A nanobody against a YlxR family protein

The starting design is a nanobody modelled against a YlxR family protein from Mycoplasmatota, possibly just one domain of it. All structures and outcomes here are computed rather than measured, so real binding may differ.

Target: MKNEINYTRKCIATNQIVPINQLVRFDFVRSTNTVTLDLQKDKKGRGAYFIPATKNWELICKSRALNRTFKANISKETYEELFKQLQEVLHEQEK

Starting nanobody: EVQLVESGGGVVQPGGSLRLSCVASRISSGHSFIAWYRQTPGNQRDWLATIIGFDMTSYADSVKGRFTVSRDNAKNTVYLQMNSLRPEDTALYYCRDIGGNYWGQGTLVTVSS

The two are predicted to dock like this:
Amino acid sequence: MKNEINYTRKCIATNQIVPINQLVRFDFVRSTNTVTLDLQKDKKGRGAYFIPATKNWELICKSRALNRTFKANISKETYEELFKQLQEVLHEQEK
Amino acid sequence: EVQLVESGGGVVQPGGSLRLSCVASRISSGHSFIAWYRQTPGNQRDWLATIIGFDMTSYADSVKGRFTVSRDNAKNTVYLQMNSLRPEDTALYYCRDIGGNYWGQGTLVTVSS
């Protein structure tokens, strides 16, 4: 059943609660300690959400918000990789 | 099901300006990642610009400085502001929701020489 239910989640950068369509989702799988960018919001792990703006990403990195949200050791390299994935979405279509 | 609708195309003289709009027909979980493309007959769609959320933007070199992508305060409409238009900008313009891989029907822009 295809479901377009509009629900809310908290932005981990600002603590604002907003509709899901204003948010980017990261997916966490504890068994592998992996975080990935979930463009389609269809992955099954634990979610963390943020309102996509440059300032908010900077806040997430500075405060290590993913570590708090997932209660896990999320490496600096993982933050860098997630940013790279966002940049790839922004720039991949150049070619 | 999400459907995107482009509007704002038309006929304009070289040097003129147009603003295109991209509106989702239904609320969708995938609206954060929107890109603009254009296509001439017999060719692949060419990427022009991408916006993620509010202010994360990127542009193709061919339009940088002339085109600006933006989103309204309600975040329901994405715009493509096209300035200093040239005959080479004549094309069918599409918006795309990258997250869900949805395309609009296109809006025609004609820049008459």
């Amino acid at each position: 059943m295809k479901n377009e239910i509009n629900y809310t989640r908290k932005c981990i950068a600002t603590n604002q609660i907003v509709p899901i369509n204003q948010l980017v989702r990261f997916d966490f799988v504890r068994s592998t300690n992996t975080v990935t960018l979930d463009l389609q919001k269809d992955k099954k792990g634990r979610g963390a959400y943020f309102i996509p703006a440059t300032k908010n990403w900077e806040l997430i990195c500075k405060s290590r918000a993913l570590n708090r949200t997932f209660k896990a050791n999320i490496s600096k390299e993982t933050y860098e990789e997630l940013f790279k994935q966002l940049q790839e979405v922004l720039h991949e279509q150049e070619k | 099901e999400v459907q995107l609708v482009e509007s704002g195309g038309g006929v304009v003289q070289p040097g003129g300006s147009l603003r295109l709009s991209c509106v989702a027909s239904r609320i969708s979980s995938g609206h954060s990642f929107i890109a603009w493309y254009r296509q001439t007959p017999g060719n692949q769609r060419d990427w022009l610009a991408t916006i993620i959320g509010f202010d994360m933007t990127s542009y193709a070199d061919s339009v940088k400085g002339r085109f600006t992508v933006s989103r309204d305060n309600a975040k329901n409409t994405v715009y493509l502001q096209m300035n200093s238009l040239r005959p080479e900008d004549t094309a069918l313009y599409y918006c795309r929701d990258i997250g869900g891989n949805y395309w609009g029907q296109g809006t025609l822009v004609t820049v008459s020489s």

Numbering runs sequentially along each chain. The nanobody's CDR2 lies across the target's Pro52 to Thr54 and the helix bearing Val89 to His91. CDR1 reaches target Asn6, Leu23, Val24, Leu39 and Val89, while CDR3 and the framework also touch the helix. Mutations are always in the nanobody, and each round is compared with the current lead, initially the starting design.

What does S32Y do in CDR1, where Ser32 hydrogen-bonds to the backbone of target Leu23?

Prediction: It is deleterious, and the model cannot place the nanobody reliably. The ring may be too bulky here, or the serine's bond may be missed. The mutation is dropped.

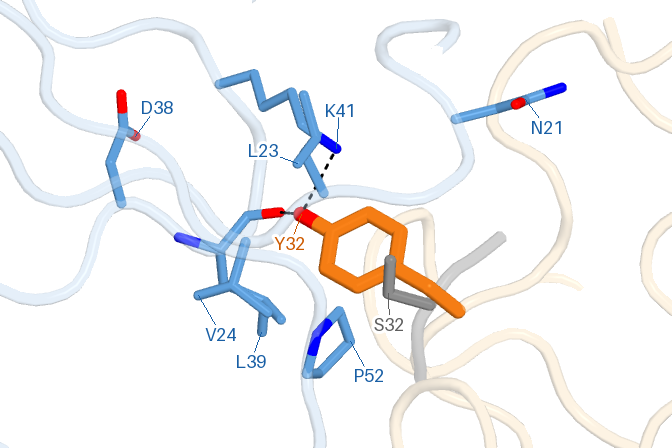
S32Y near target Leu23, Val24 and Pro52, with the old side chain gray, the new one orange and target residues blue. Throughout, dashed lines are the polar contacts of just the one model drawn; the discussion ignores those that don't recur across predictions.

How does T57K fare in CDR2, where Thr57 only grazes target Leu90?

Prediction: It is neutral and is not kept. Lysine also grazes Leu90, and neighboring Ser58 loses its hydrogen bond to target His91, which suggests that bond is not decisive.

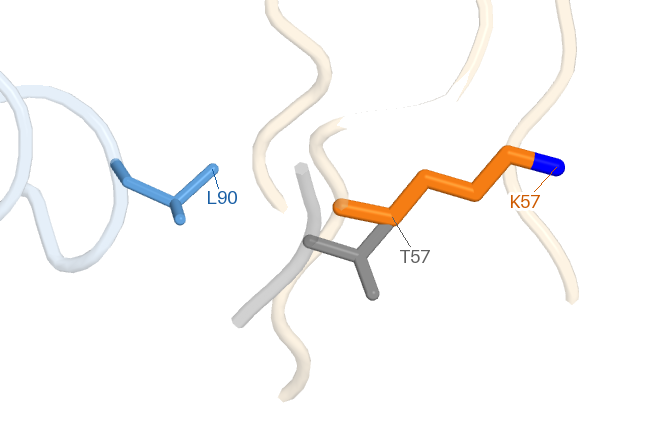
T57K beside target Leu90.

Ile98 in CDR3 rests against target Val89. What follows from I98L?

Prediction: Computed binding is about the same, so Ile98 stays. Leucine makes less contact with Val89, perhaps offset by the nanobody's Ser29 now meeting target Lys41.

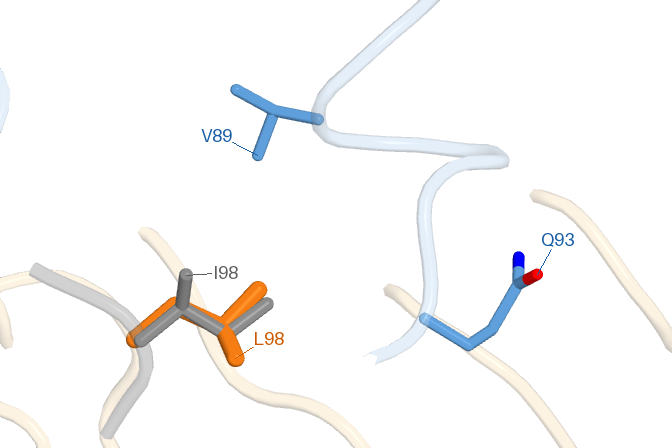
I98L with target Val89 and Gln93.

What about I98T, at the same contact with target Val89?

Prediction: The modelled interaction gets weaker, no dependable pose emerges, and Ile98 again stays. Since leucine is tolerated, threonine is probably too small or too polar for this spot.

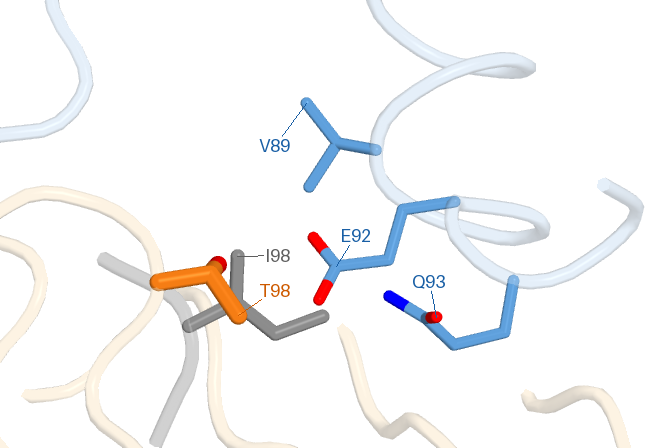
I98T with target Val89, Glu92 and Gln93.

How does S32M/I52L/G99F compare? Ser32 bonds to the target's Leu23 backbone, Ile52 in CDR2 contacts target Pro52, Val89 and Leu90, and Gly99 in CDR3 brushes target Leu39 and Gln40.

Prediction: It comes out ahead and becomes the current lead. The pose shifts, putting Met32 against target Gln22 and Pro52, Leu52 against Val24 and Pro52, and Phe99 against Leu39 and Gln40. More buried nonpolar surface is a plausible cause, though no single mutation can be credited.

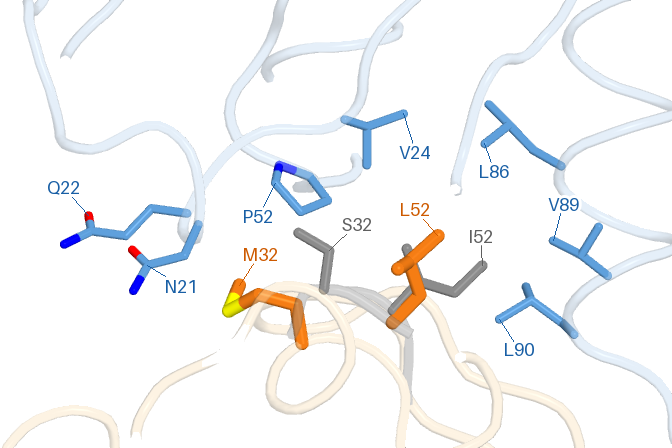
S32M and I52L among target Gln22, Val24, Pro52 and Leu90.

The nanobody's Leu52 now sits against target Val24 and Pro52. What does L52K do?

Prediction: Computed binding goes down sharply, with no reliable pose, and leucine is retained. Burying a charge among nonpolar side chains is probably costly.

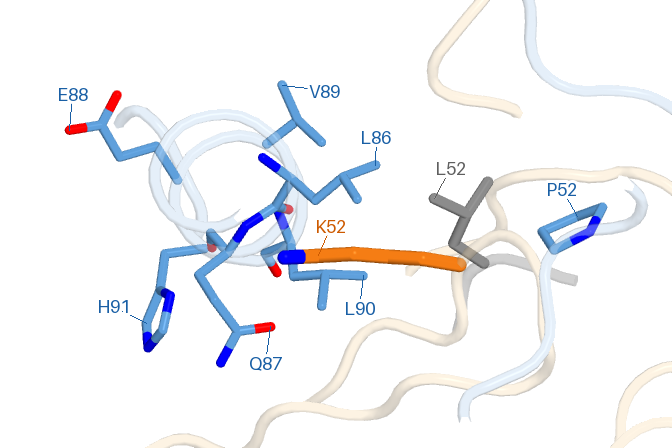
L52K overlaid on the earlier pose, near target Pro52, Leu86, Val89 and Leu90.

Asp55 in CDR2 hydrogen-bonds to both the backbone and side chain of target Thr54. How does D55Y fare?

Prediction: It is far inferior by the score and is discarded, with the nanobody's placement uncertain. Tyrosine likely cannot reproduce the paired bonds of a compact carboxylate.

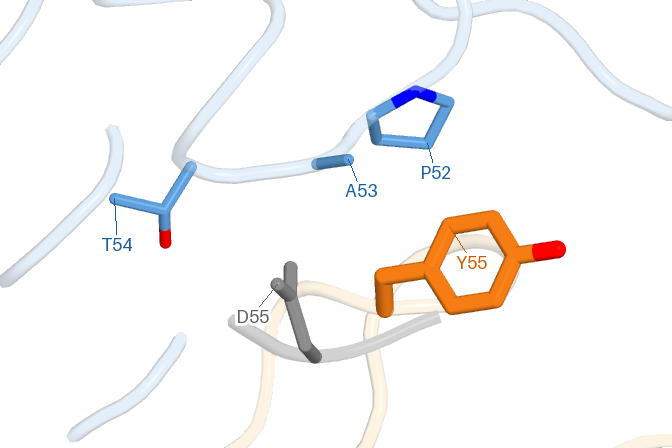
D55Y beside target Pro52, Ala53 and Thr54.

What happens with S29A/G53V/S58P? Ser29 in CDR1 grazes target Asn21. In CDR2, Gly53 grazes target Pro52, and Ser58 contacts Leu90 and His91, hydrogen-bonding to the latter.

Prediction: The set comes out far behind, lacks a trustworthy pose and is dropped. Valine could crowd the loop and proline could distort the backbone, but this round cannot separate them.

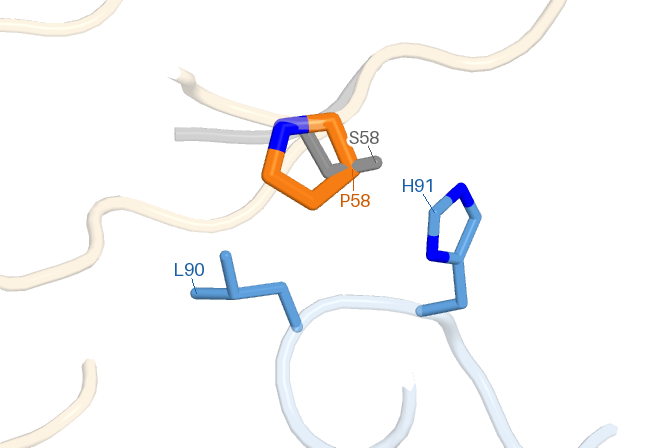
S58P overlaid on the earlier pose, beside target Leu90 and His91.

Phe33 in CDR1 leans on target Val89. What is the effect of F33L?

Prediction: The change is neutral, and Phe33 stays. Leucine keeps the Val89 contact, so nonpolar character seems to matter more than an aromatic ring.

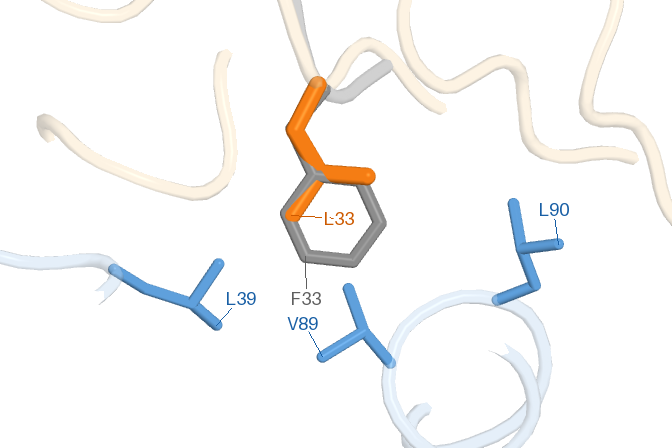
F33L with target Leu39, Val89 and Leu90.

What does G53A do, adding one methyl group where Gly53 lightly touches target Pro52?

Prediction: The modelled interaction gets much weaker and no convincing pose remains, so glycine is kept. The loop may need a backbone shape that favors glycine, or have no room for a side chain. This could also explain the result for the set containing G53V.

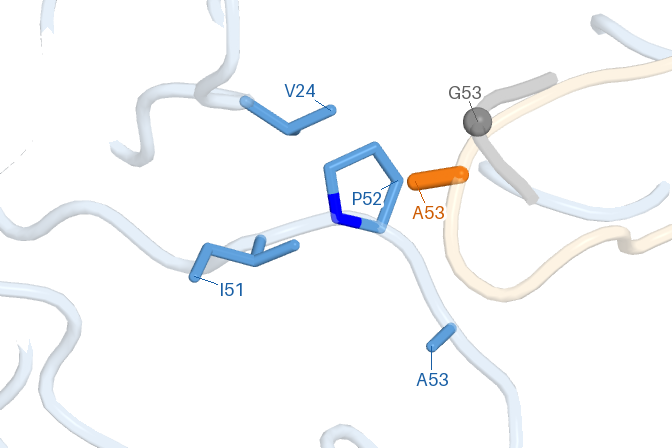
G53A overlaid on the earlier pose, near target Val24, Ile51, Pro52 and Ala53.

Thr50 in CDR2 lies against target Leu90 and hydrogen-bonds to its backbone. How does T50S compare?

Prediction: It is superior by the score and joins the current lead. Serine keeps both interactions, so the contacts do not explain the gain.

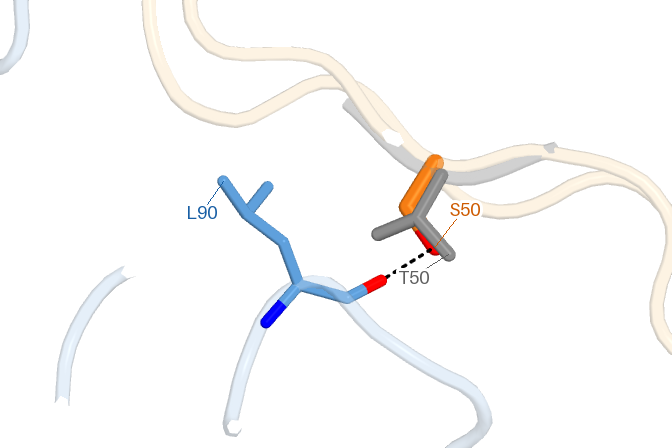
T50S beside target Leu90.

Gly100 in CDR3 has no consistent contact with the target. What comes of G100Y?

Prediction: Computed binding hardly moves, and the mutation is left out. Tyrosine only skims target Glu4 and Asn21, apparently too lightly to matter.

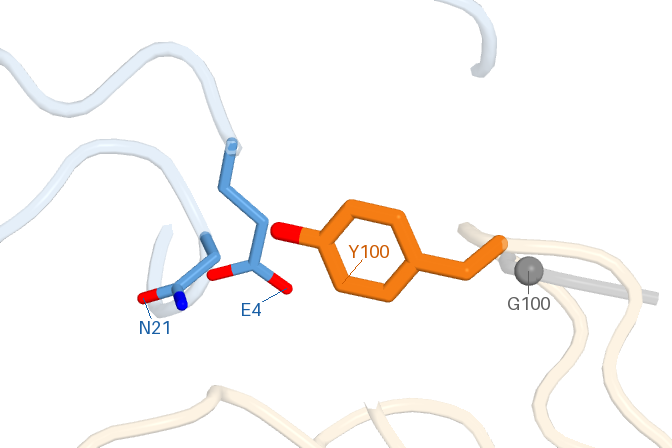
G100Y with target Glu4 and Asn21.

Phe54 in CDR2 forms a backbone-to-backbone hydrogen bond with target Pro52. What does F54I do?

Prediction: It is beneficial and enters the current lead. Isoleucine keeps the bond and adds contact with target Ala53. The nanobody's Met32 gains target Leu23, Trp47 gains Glu94, and Phe33 trades Leu39 for Gln93. The smaller side chain may let the whole surface settle more closely.

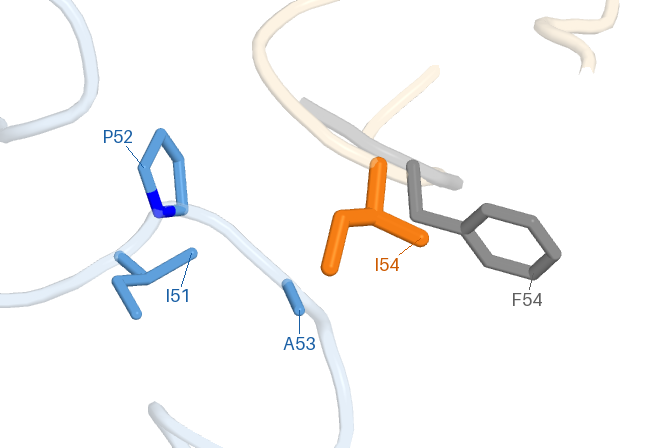
F54I with target Ile51, Pro52 and Ala53.

How does H31N/M32Y/T57K fare? His31 in CDR1 makes no steady contact, Met32 nestles among target Gln22, Leu23, Val24 and Pro52, and Thr57 grazes Leu90.

Prediction: It comes out behind and is set aside. Asn31 and Lys57 engage no more than their predecessors, while Tyr32 retains only Gln22 and Pro52. A rigid ring may fit less well than flexible methionine, consistent with S32Y, although this round does not isolate it.

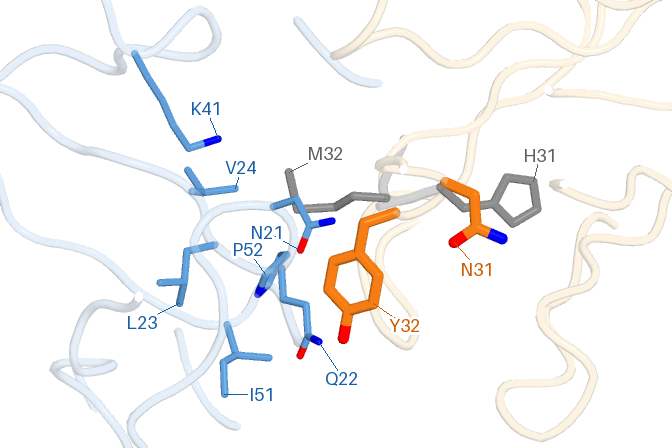
M32Y and H31N near target Gln22, Leu23, Val24 and Pro52.

Phe33 now touches target Val89, Leu90 and Gln93. What follows from F33Y?

Prediction: Computed binding goes down, so Phe33 remains. Tyrosine hydrogen-bonds to the Val89 backbone and still touches Val89 and Leu90, while the nanobody's Trp47 and Arg96 reach target Glu92, the latter through a salt bridge. However, positions 33, 37 and 98 lose their contacts with target Gln93, and Trp47 loses Glu94. The hydroxyl seems to disturb the fit along the helix more than the new bonds repay.

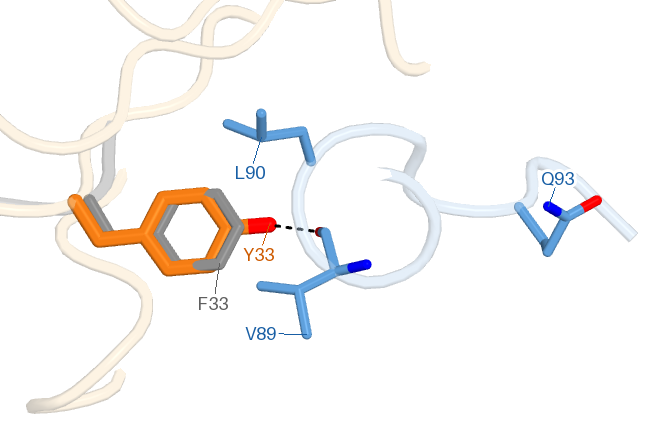
F33Y with target Val89, Leu90 and Gln93.

What does S28T/S58A/F99T do? Ser28 in CDR1 brushes target Asn21, Ser58 touches Leu90 and hydrogen-bonds to His91, and Phe99 rests on Leu39.

Prediction: It comes out level and is not adopted. Thr28 still brushes Asn21, Ala58 touches Leu90 and His91 without the bond, and Thr99 makes a backbone hydrogen bond with Gln40. The nanobody's Phe33 regains Leu39, but Phe33 and Tyr37 lose Gln93, and Leu52 loses Leu90. Gains and losses may cancel.

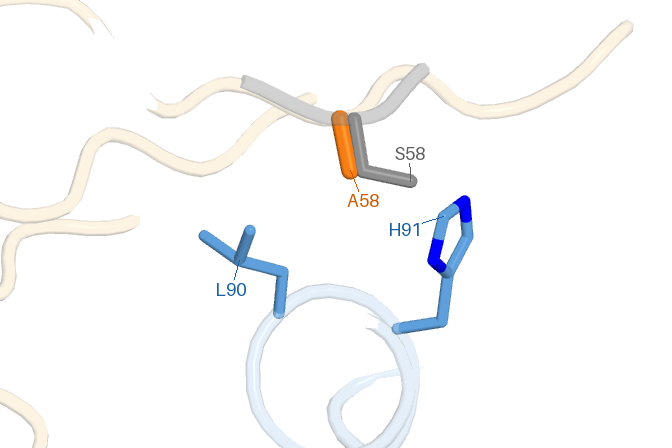
S58A beside target Leu90 and His91.

How does S29V/D55S/F99L compare? Ser29 grazes target Asn21, Asp55 bonds twice to Thr54, and Phe99 contacts Leu39.

Prediction: It is strongly deleterious, yields no reliable pose and is dropped. Losing Asp55 is the likeliest cause given D55Y, but the other two mutations may contribute.

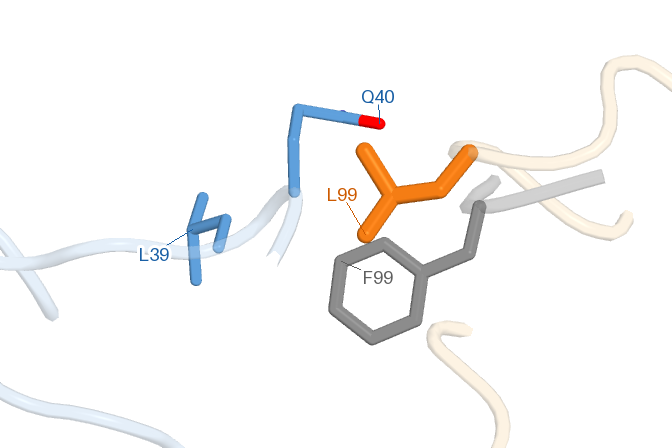
F99L overlaid on the earlier pose, near target Leu39 and Gln40.

The best design overall carries S32M/T50S/I52L/F54I/G99F. It is far superior to the start in the prediction, and its interface is modelled with confidence.

Final nanobody: EVQLVESGGGVVQPGGSLRLSCVASRISSGHMFIAWYRQTPGNQRDWLASILGIDMTSYADSVKGRFTVSRDNAKNTVYLQMNSLRPEDTALYYCRDIFGNYWGQGTLVTVSS

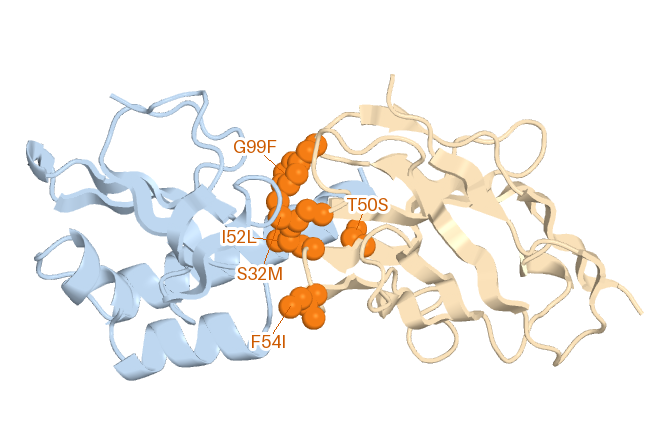
The whole final complex, with the target pale blue, the nanobody pale orange and side chains that differ from the start as orange spheres.

The predictions favor nonpolar cover for the target's Val24, Pro52, Val89 and Leu90. In the nanobody, that means flexible Met32, Leu52, and phenylalanine or leucine at 33. Ile54 and Met56 cover target Ala53, and position 98 prefers isoleucine or leucine to threonine. Phe99 covers target Leu39 but appears replaceable.

The favored polar anchors are Asp55 to target Thr54, the backbone of position 54 to target Pro52, and a small hydroxyl at 50 to the Leu90 backbone, with glycine kept at 53. Framework Tyr37 and Trp47 hold the helix around target Gln93, while Ser58's bond to His91 seems optional. The predictions argue against a charge at 52, a side chain at 53, replacing Asp55, and tyrosine at 32 or 33.